A tryptophan on one helix of the target marks the edge of this binding site, which also takes in a second helix, short strands and loops. The target is epidermal growth factor receptor substrate 15-like 1 from Mirini, possibly a single domain of it.

Target sequence: MVLDLVIRDALESVAKIKCTEPNEDQMLVKLEQERKGDVDRVRNQIDDAEREIATLNESLRDLEESLNSKTLALEEKKNQLITKSSELEAIREDAKKNDEKLAKLRERKLKACSEFSVTDVAALEDTKMKLHVCCTLTGVHFNSSDESVSSGYVANAATSQVKLFDISGLPRKEAAKKIWETIEKTTALHFV

Starting minibinder: GERIIRWLEDLIEEVREFLRELRRLLRSPGVSPRDKRVIRIFIEIFEFYLRKAEEMVEELRRR

Predicted complex (target, then binder):
């Protein structure tokens, strides 16, 4: 709104009044009051609009911040999902490989059992029983994955001691002596 | 005294019987080479134990 046009229009009205009677002064005062009221109303409308714009700009800023926060959280969750999906695939593949190993071992066991006589099965079970007794009495355990019988440990529950041994390349008598010495180490108690 | 000696002698005889069972397993054709190797090592371990127990009885009898 151009305030200069309103002022100019008011000045033209005053110049015209110089040629008229006193009643014209009252009309000029009324016109000025109406113009001032109109200007004030327009100023209030502008002020209200400016406050609305400021409120909307603040809301827009808040929404933009919220959007950015949610976008970052979404991206983080996407990355976590990718990581967890990759971990699940690795676990599934390992499980598949283990299932294949178990199937092959079961097939080998069935084939071996079909070739064994009843006497051979009885000897195997007697051997397992006797070896279990040996382990229980001495606390000596050989590593089960080692076909060469090169290492193991001695566990003594009474002393809560566990000692490792390695008998690689030793004749059986020297291996037995080393294991016996390991047993003695697990039974040693210090009394004061 | 005499009860302890008798108890040790009973234990020695039990270990001797167990050693005979382990040696019998070594002659069995159904026992794997790995298990035979383990059995031989346990035989030697129990022979050490047996020798020490027999020495203890002999020492106690000299009293």
């Amino acid at each position: 709104m151009v305030l200069d046009l309103v002022i100019r229009d008011a000045l033209e009205s005053v110049a015209k009044i110089k040629c008229t009677e006193p009643n014209e002064d009252q009309m000029l005062v009324k016109l000025e009051q109406e113009r001032k009221g109109d200007v004030d109303r327009v100023r209030n409308q502008i002020d209200d609009a400016e406050r609305e714009i400021a409120t909307l700009n603040e809301s827009l800023r808040d929404l933009e911040e919220s959007l950015n926060s949610k976008t970052l959280a979404l991206e983080e969750k996407k990355n976590q999902l990718i990581t967890k999906s990759s971990e699940l695939e690795a676990i599934r593949e390992d499980a598949k490989k283990n299932d294949e190993k178990l199937a092959k071992l079961r097939e080998r066991k069935l084939k071996a059992c079909s070739e064994f006589s009843v006497t051979d099965v009885a000897a195997l079970e007697d051997t397992k029983m006797k070896l279990h007794v040996c382990c229980t009495l001495t606390g000596v355990h050989f590593n089960s994955s080692d076909e060469s019988v090169s290492s193991g440990y001695v566990a003594n529950a009474a002393t809560s001691q566990v000692k490792l041994f390695d008998i690689s390349g030793l004749p059986r008598k020297e291996a037995a002596k080393k294991i016996w010495e390991t047993i003695e180490k697990t039974t040693a108690l210090h009394f004061v | 005294g005499e009860r302890i000696i008798r108890w040790l002698e009973d234990l020695i005889e039990e270990v001797r019987e167990f050693l005979r069972e382990l040696r019998r397993l070594l002659r069995s054709p159904g026992v794997s080479p790995r298990d035979k190797r383990v059995i031989r090592i346990f035989i030697e371990i129990f022979e050490f134990y047996l020798r020490k127990a027999e020495e203890m009885v002999e020492e106690l009898r000299r009293r």

All structures and binding outcomes here are in silico predictions from a model of the interface, not measurements. Each mutant is made from the best design so far, called the parent sequence, and compared with it. Residues numbered up to 63 belong to the binder, and those above 100, such as that tryptophan, W180, to the target.

What do V38M and Y49H do? On the binder's second helix, V38 rests against L131, F142 and V149, and Y49 against W180. The pair is predicted to be harmless, and the parent sequence stays. Both new side chains keep the old partners, suggesting some freedom of shape at each position.

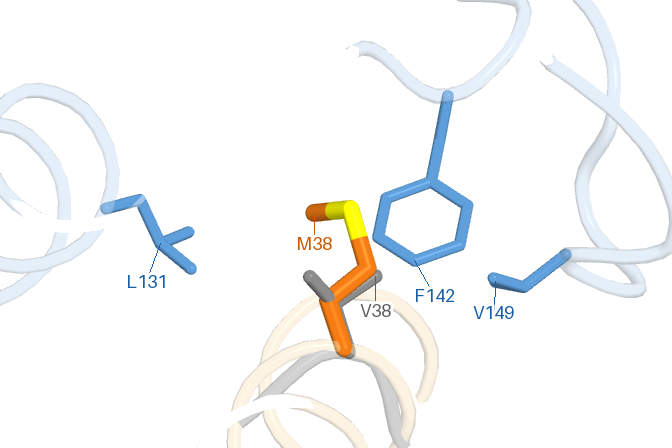
V38M beside target L131, F142 and V149, with the old side chain gray, the new one orange and target residues blue. Here and below, any dashes link polar atoms that lie close in one sampled model; only those that persist from model to model count as bonds in the text.

How do F18L, E21P and R34F fare? On the first helix, F18 meets K130, V133 and C134, and E21 meets K130. R34, on the second, hydrogen bonds to the backbone of N143 and D146. The mutant scores below the parent sequence and is dropped. It has no reliable pose, but proline may disturb the helix, and phenylalanine cannot supply arginine's hydrogen bonds.

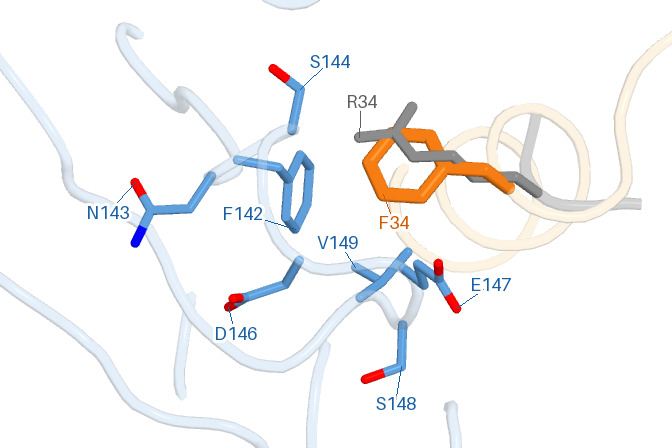
R34F near target N143, D146 and E147.

What about F18Y with R34M, again replacing the ring against C134 and the arginine at the N143 loop? These substitutions are predicted to weaken binding and are set aside. The model cannot place the binder with confidence. Methionine has reach but no hydrogen-bond donor, though tyrosine's added hydroxyl could also be responsible.

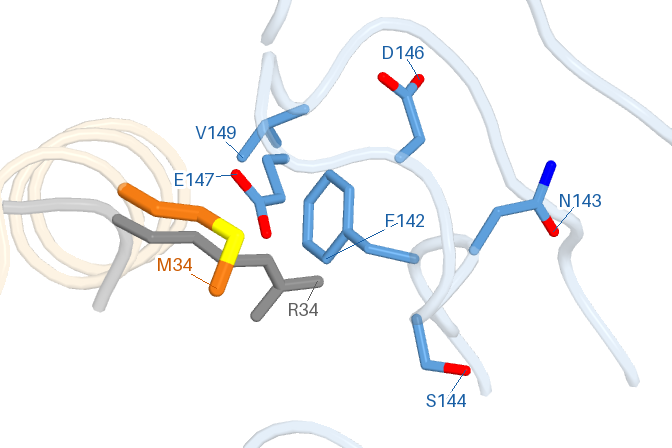
R34M near target N143, D146 and E147.

And if E21Y changes the neighbor of K130 while R34N changes the residue bonded to that loop? A large loss of binding is predicted, so the parent sequence stands, and the pose is again uncertain. Asparagine may be too short to reach the backbone. Every mutant lacking R34 has lost ground, although each carries other substitutions.

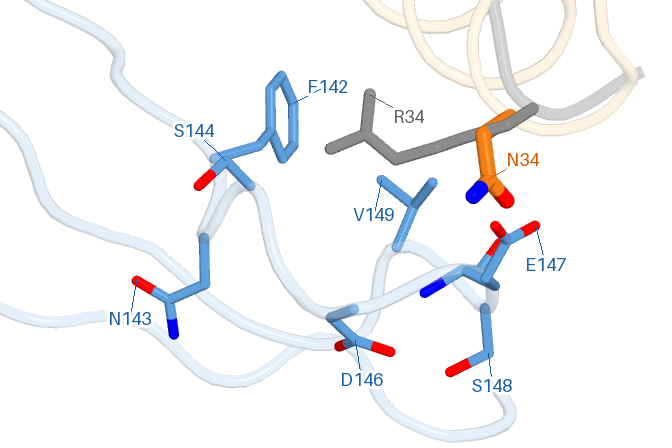
R34N, overlaid on the parent sequence's pose, near target N143, D146 and E147.

What follows from I41L, F48I and Y49H? I41 touches F142, while F48 and Y49 both lie against W180. The trio is predicted to stabilize the complex and is carried forward. L41 additionally reaches I167, I48 meets A176 and K177 as well as W180, and H49 stays on W180. The aliphatic side chains may fit more closely, but the credit cannot be divided.

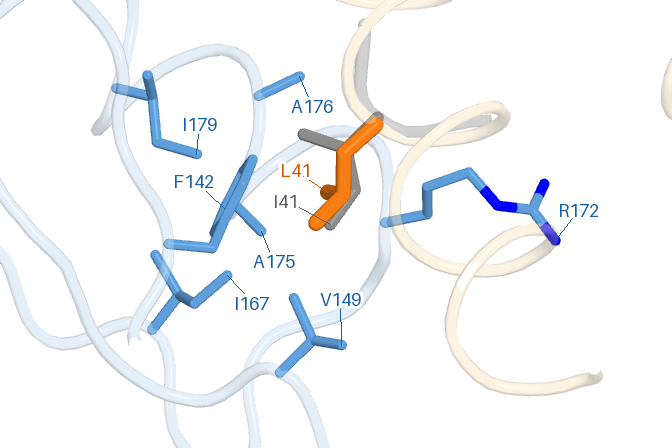
I41L among target F142, I167 and I179.

Do E9Q and R40E matter? E9 has no lasting contact with the target, and R40 lies against the like-charged R172. The mutant scores about level with the parent sequence and is not kept. Q9 stays clear of the target, and E40 forms a salt bridge with R172. Surface charge pairs often yield little, since water already solvates them well.

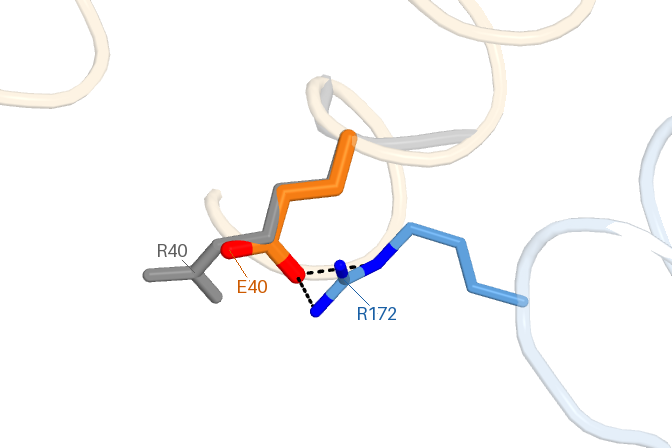
R40E beside target R172.

What happens with L41V, F42I and I48L? L41 touches F142 and I167, F42 sits among C134, C135, T138, V140 and F142, and I48 meets A176, K177 and W180. The substitutions are predicted to be very harmful and are discarded. No dependable pose emerges, but the smaller, beta-branched residues at 41 and 42 plausibly underfill the hydrophobic center.

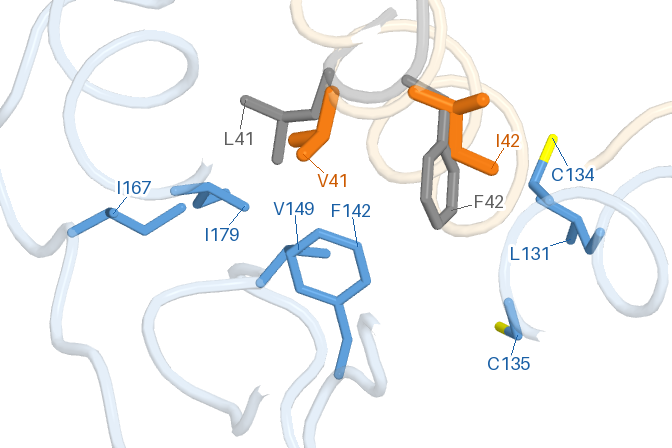
F42I and L41V, overlaid on the parent sequence's pose, near target L131, C134, F142 and I167.

How does the binder take P29F and E44V? P29, in the loop between its helices, has no regular partner, while E44 lies along R172, K173 and A176. Predicted binding weakens, and the parent sequence remains. F29 only grazes D120 and A123, and V44 loses K173. Removing an acid from this basic patch may be the cost, as may changing the loop's proline.

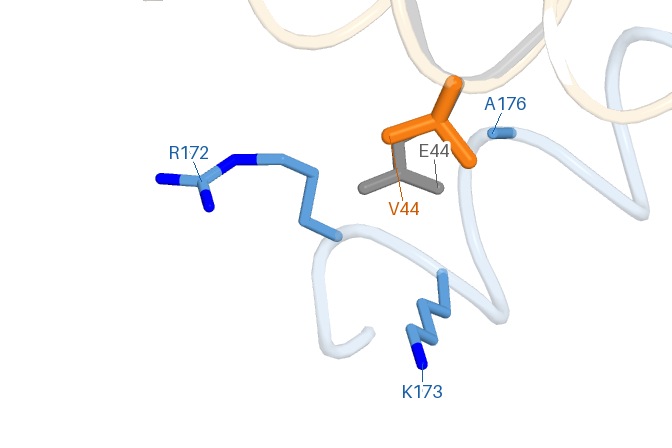
E44V beside target R172, K173 and A176.

What comes of G30V, I39M and R40E? G30 in the loop makes no steady contact, I39 touches L131, and R40 faces R172. This mutant scores above the parent sequence and replaces it. V30 now rests on D120 and L124, M39 adds T127, and E40 pairs with R172. Since R40E made little difference alongside E9Q, the added packing is the likelier cause.

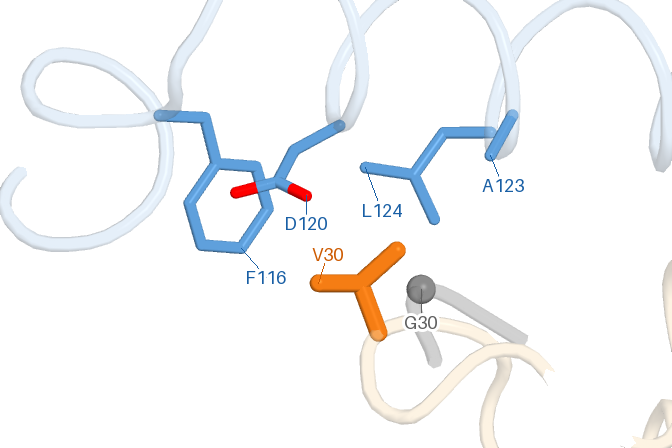
G30V near target D120 and L124.

What is the effect of F18P and E40Q? F18 covers K130, V133 and C134, and E40 holds the salt bridge to R172. The pair is predicted to destabilize the complex severely and is rejected. P18 merely brushes L137, and Q40 touches R172 without the bridge. Losing the ring and putting proline in a helix probably matter most, as the charge at 40 seemed unimportant earlier.

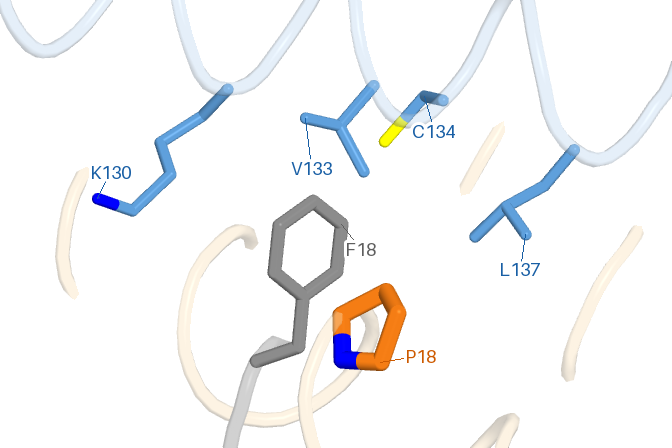
F18P near target K130, V133, C134 and L137.

Where do S28N and H49V lead? S28 in the loop just skims A123, and H49 leans on W180. They are predicted to be helpful, and both join the parent sequence. N28 and V49 keep the same partners, so the contacts do not explain the gain.

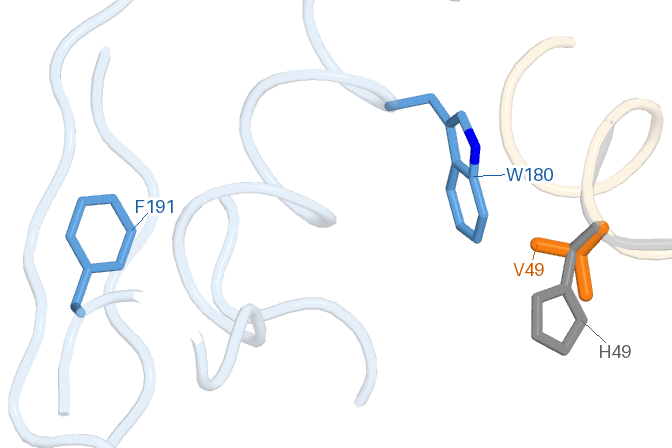
H49V near target W180 and F191.

What do E21F, F42H and K52M bring? E21 forms a salt bridge with K130, F42 fills the space from L131 to F142, and K52 touches W180. The mutant scores far below the parent sequence and goes no further. F21 and M52 keep their neighbors, but the bridge is gone. H42 hydrogen bonds to T138 and retains C134 while losing its other packing. A smaller, polar ring probably suits this pocket poorly.

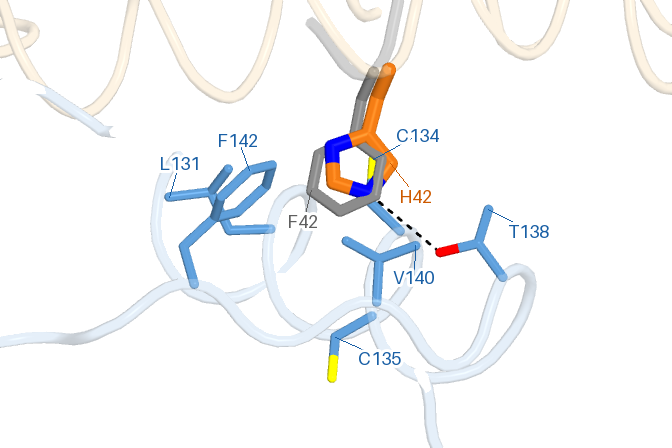
F42H among target L131, C134, T138, V140 and F142.

How about V30L, I45E and I48V? V30 touches D120 and L124, I45 sits on A176 and I179, and I48 meets W180. These are predicted to weaken binding sharply, and none is retained. L30 trades L124 for F116, E45 lies against A176, I179 and W180, and V48 falls out of steady contact. A charge on nonpolar surface and lost packing on the tryptophan are both plausible costs.

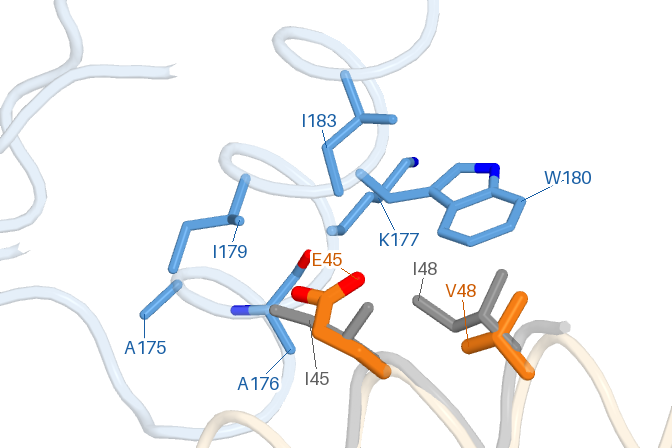
I45E and I48V near target A176, I179 and W180.

What results from L22M and V38M? In the current parent sequence, L22 touches K130, and V38 touches F142 and V149. The methionines are predicted to strengthen binding and are adopted. M22 adds C134, M38 adds L131, and nearby D35 gains a salt bridge to K128. Longer, flexible chains may close small gaps. V38M brought no gain with Y49H earlier, so L22M or the changed surroundings may be what counts.

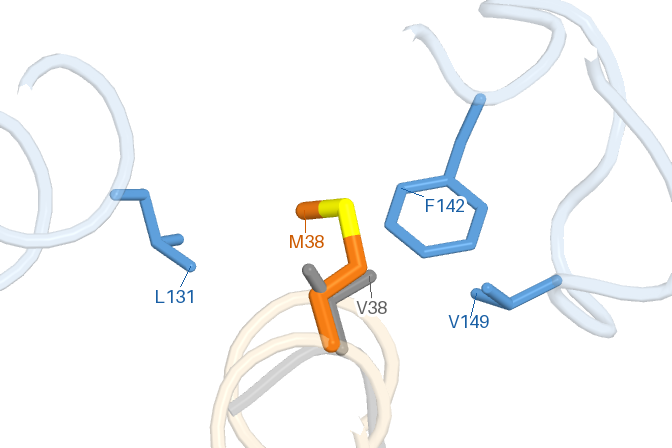
V38M beside target L131, F142 and V149.

Do R37K and E44D shift anything? R37 hydrogen bonds to the backbone of E147 and S148, and E44 pairs with R172 while touching K173 and A176. Predicted binding is essentially unchanged, as is the parent sequence. K37 keeps the bond to S148 but not E147, and D44 bridges to both R172 and K173. Preserving the charges may be enough, or small effects may cancel.

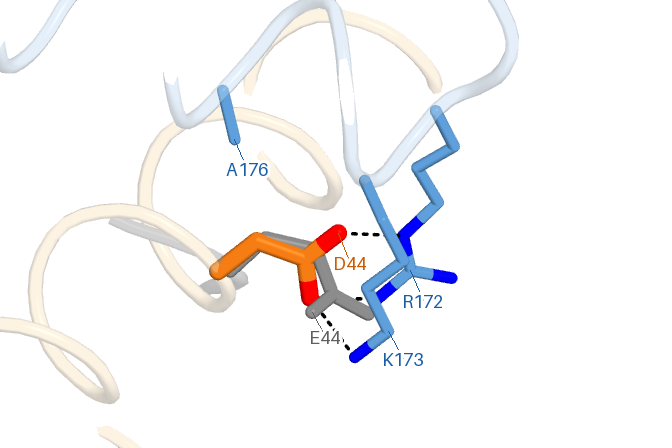
E44D beside target R172, K173 and A176.

What becomes of the complex with D35V and F42Y? D35 touches T127 and L131 and pairs with K128, while F42 occupies the central pocket. The substitutions are predicted to be harmless but are not taken up. V35 makes only glancing contact. Y42 loses C135 and T138, but keeps L131, C134, V140 and F142 and hydrogen bonds to the V140 backbone. Unlike isoleucine or histidine, tyrosine retains the six-membered ring, which may explain the tolerance.

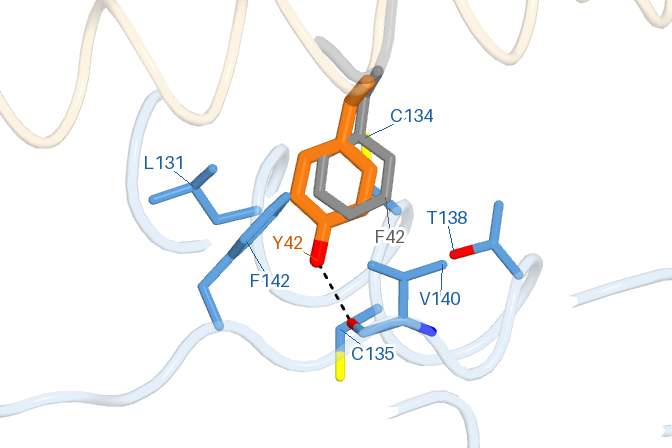
F42Y among target L131, C134, V140 and F142.

The best design overall is the mutant that introduced L22M with V38M, and it scores far above the start, with a confidently predicted interface. It also carries S28N, G30V, I39M, R40E, I41L, F48I and Y49V.

Final sequence: GERIIRWLEDLIEEVREFLREMRRLLRNPVVSPRDKRMMELFIEIFEIVLRKAEEMVEELRRR

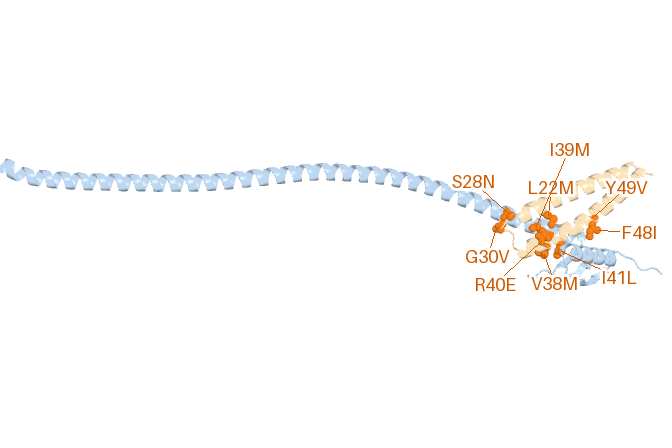
The final complex, with the target pale blue, the binder pale orange and side chains that differ from the start as orange spheres.

For this target, the predictions favor a well-filled hydrophobic center: phenylalanine or tyrosine at binder position 42, leucine at 41, and methionines at 22, 38 and 39, against target L131, C134, F142 and I167. They favor F18 over V133 and C134, valine at loop position 30, and aliphatic residues at 45, 48 and 49 along A176, I179 and W180. At the polar rim, they favor R34 and a basic residue at 37 for the target loop's backbone, and an acid at 44 beside R172 and K173. Because every substitution came with others, these preferences are inferences. On the same evidence, the predictions disfavor proline in the first helix, replacing R34, shrinking 41, 42 or 48, and placing a charge at 45.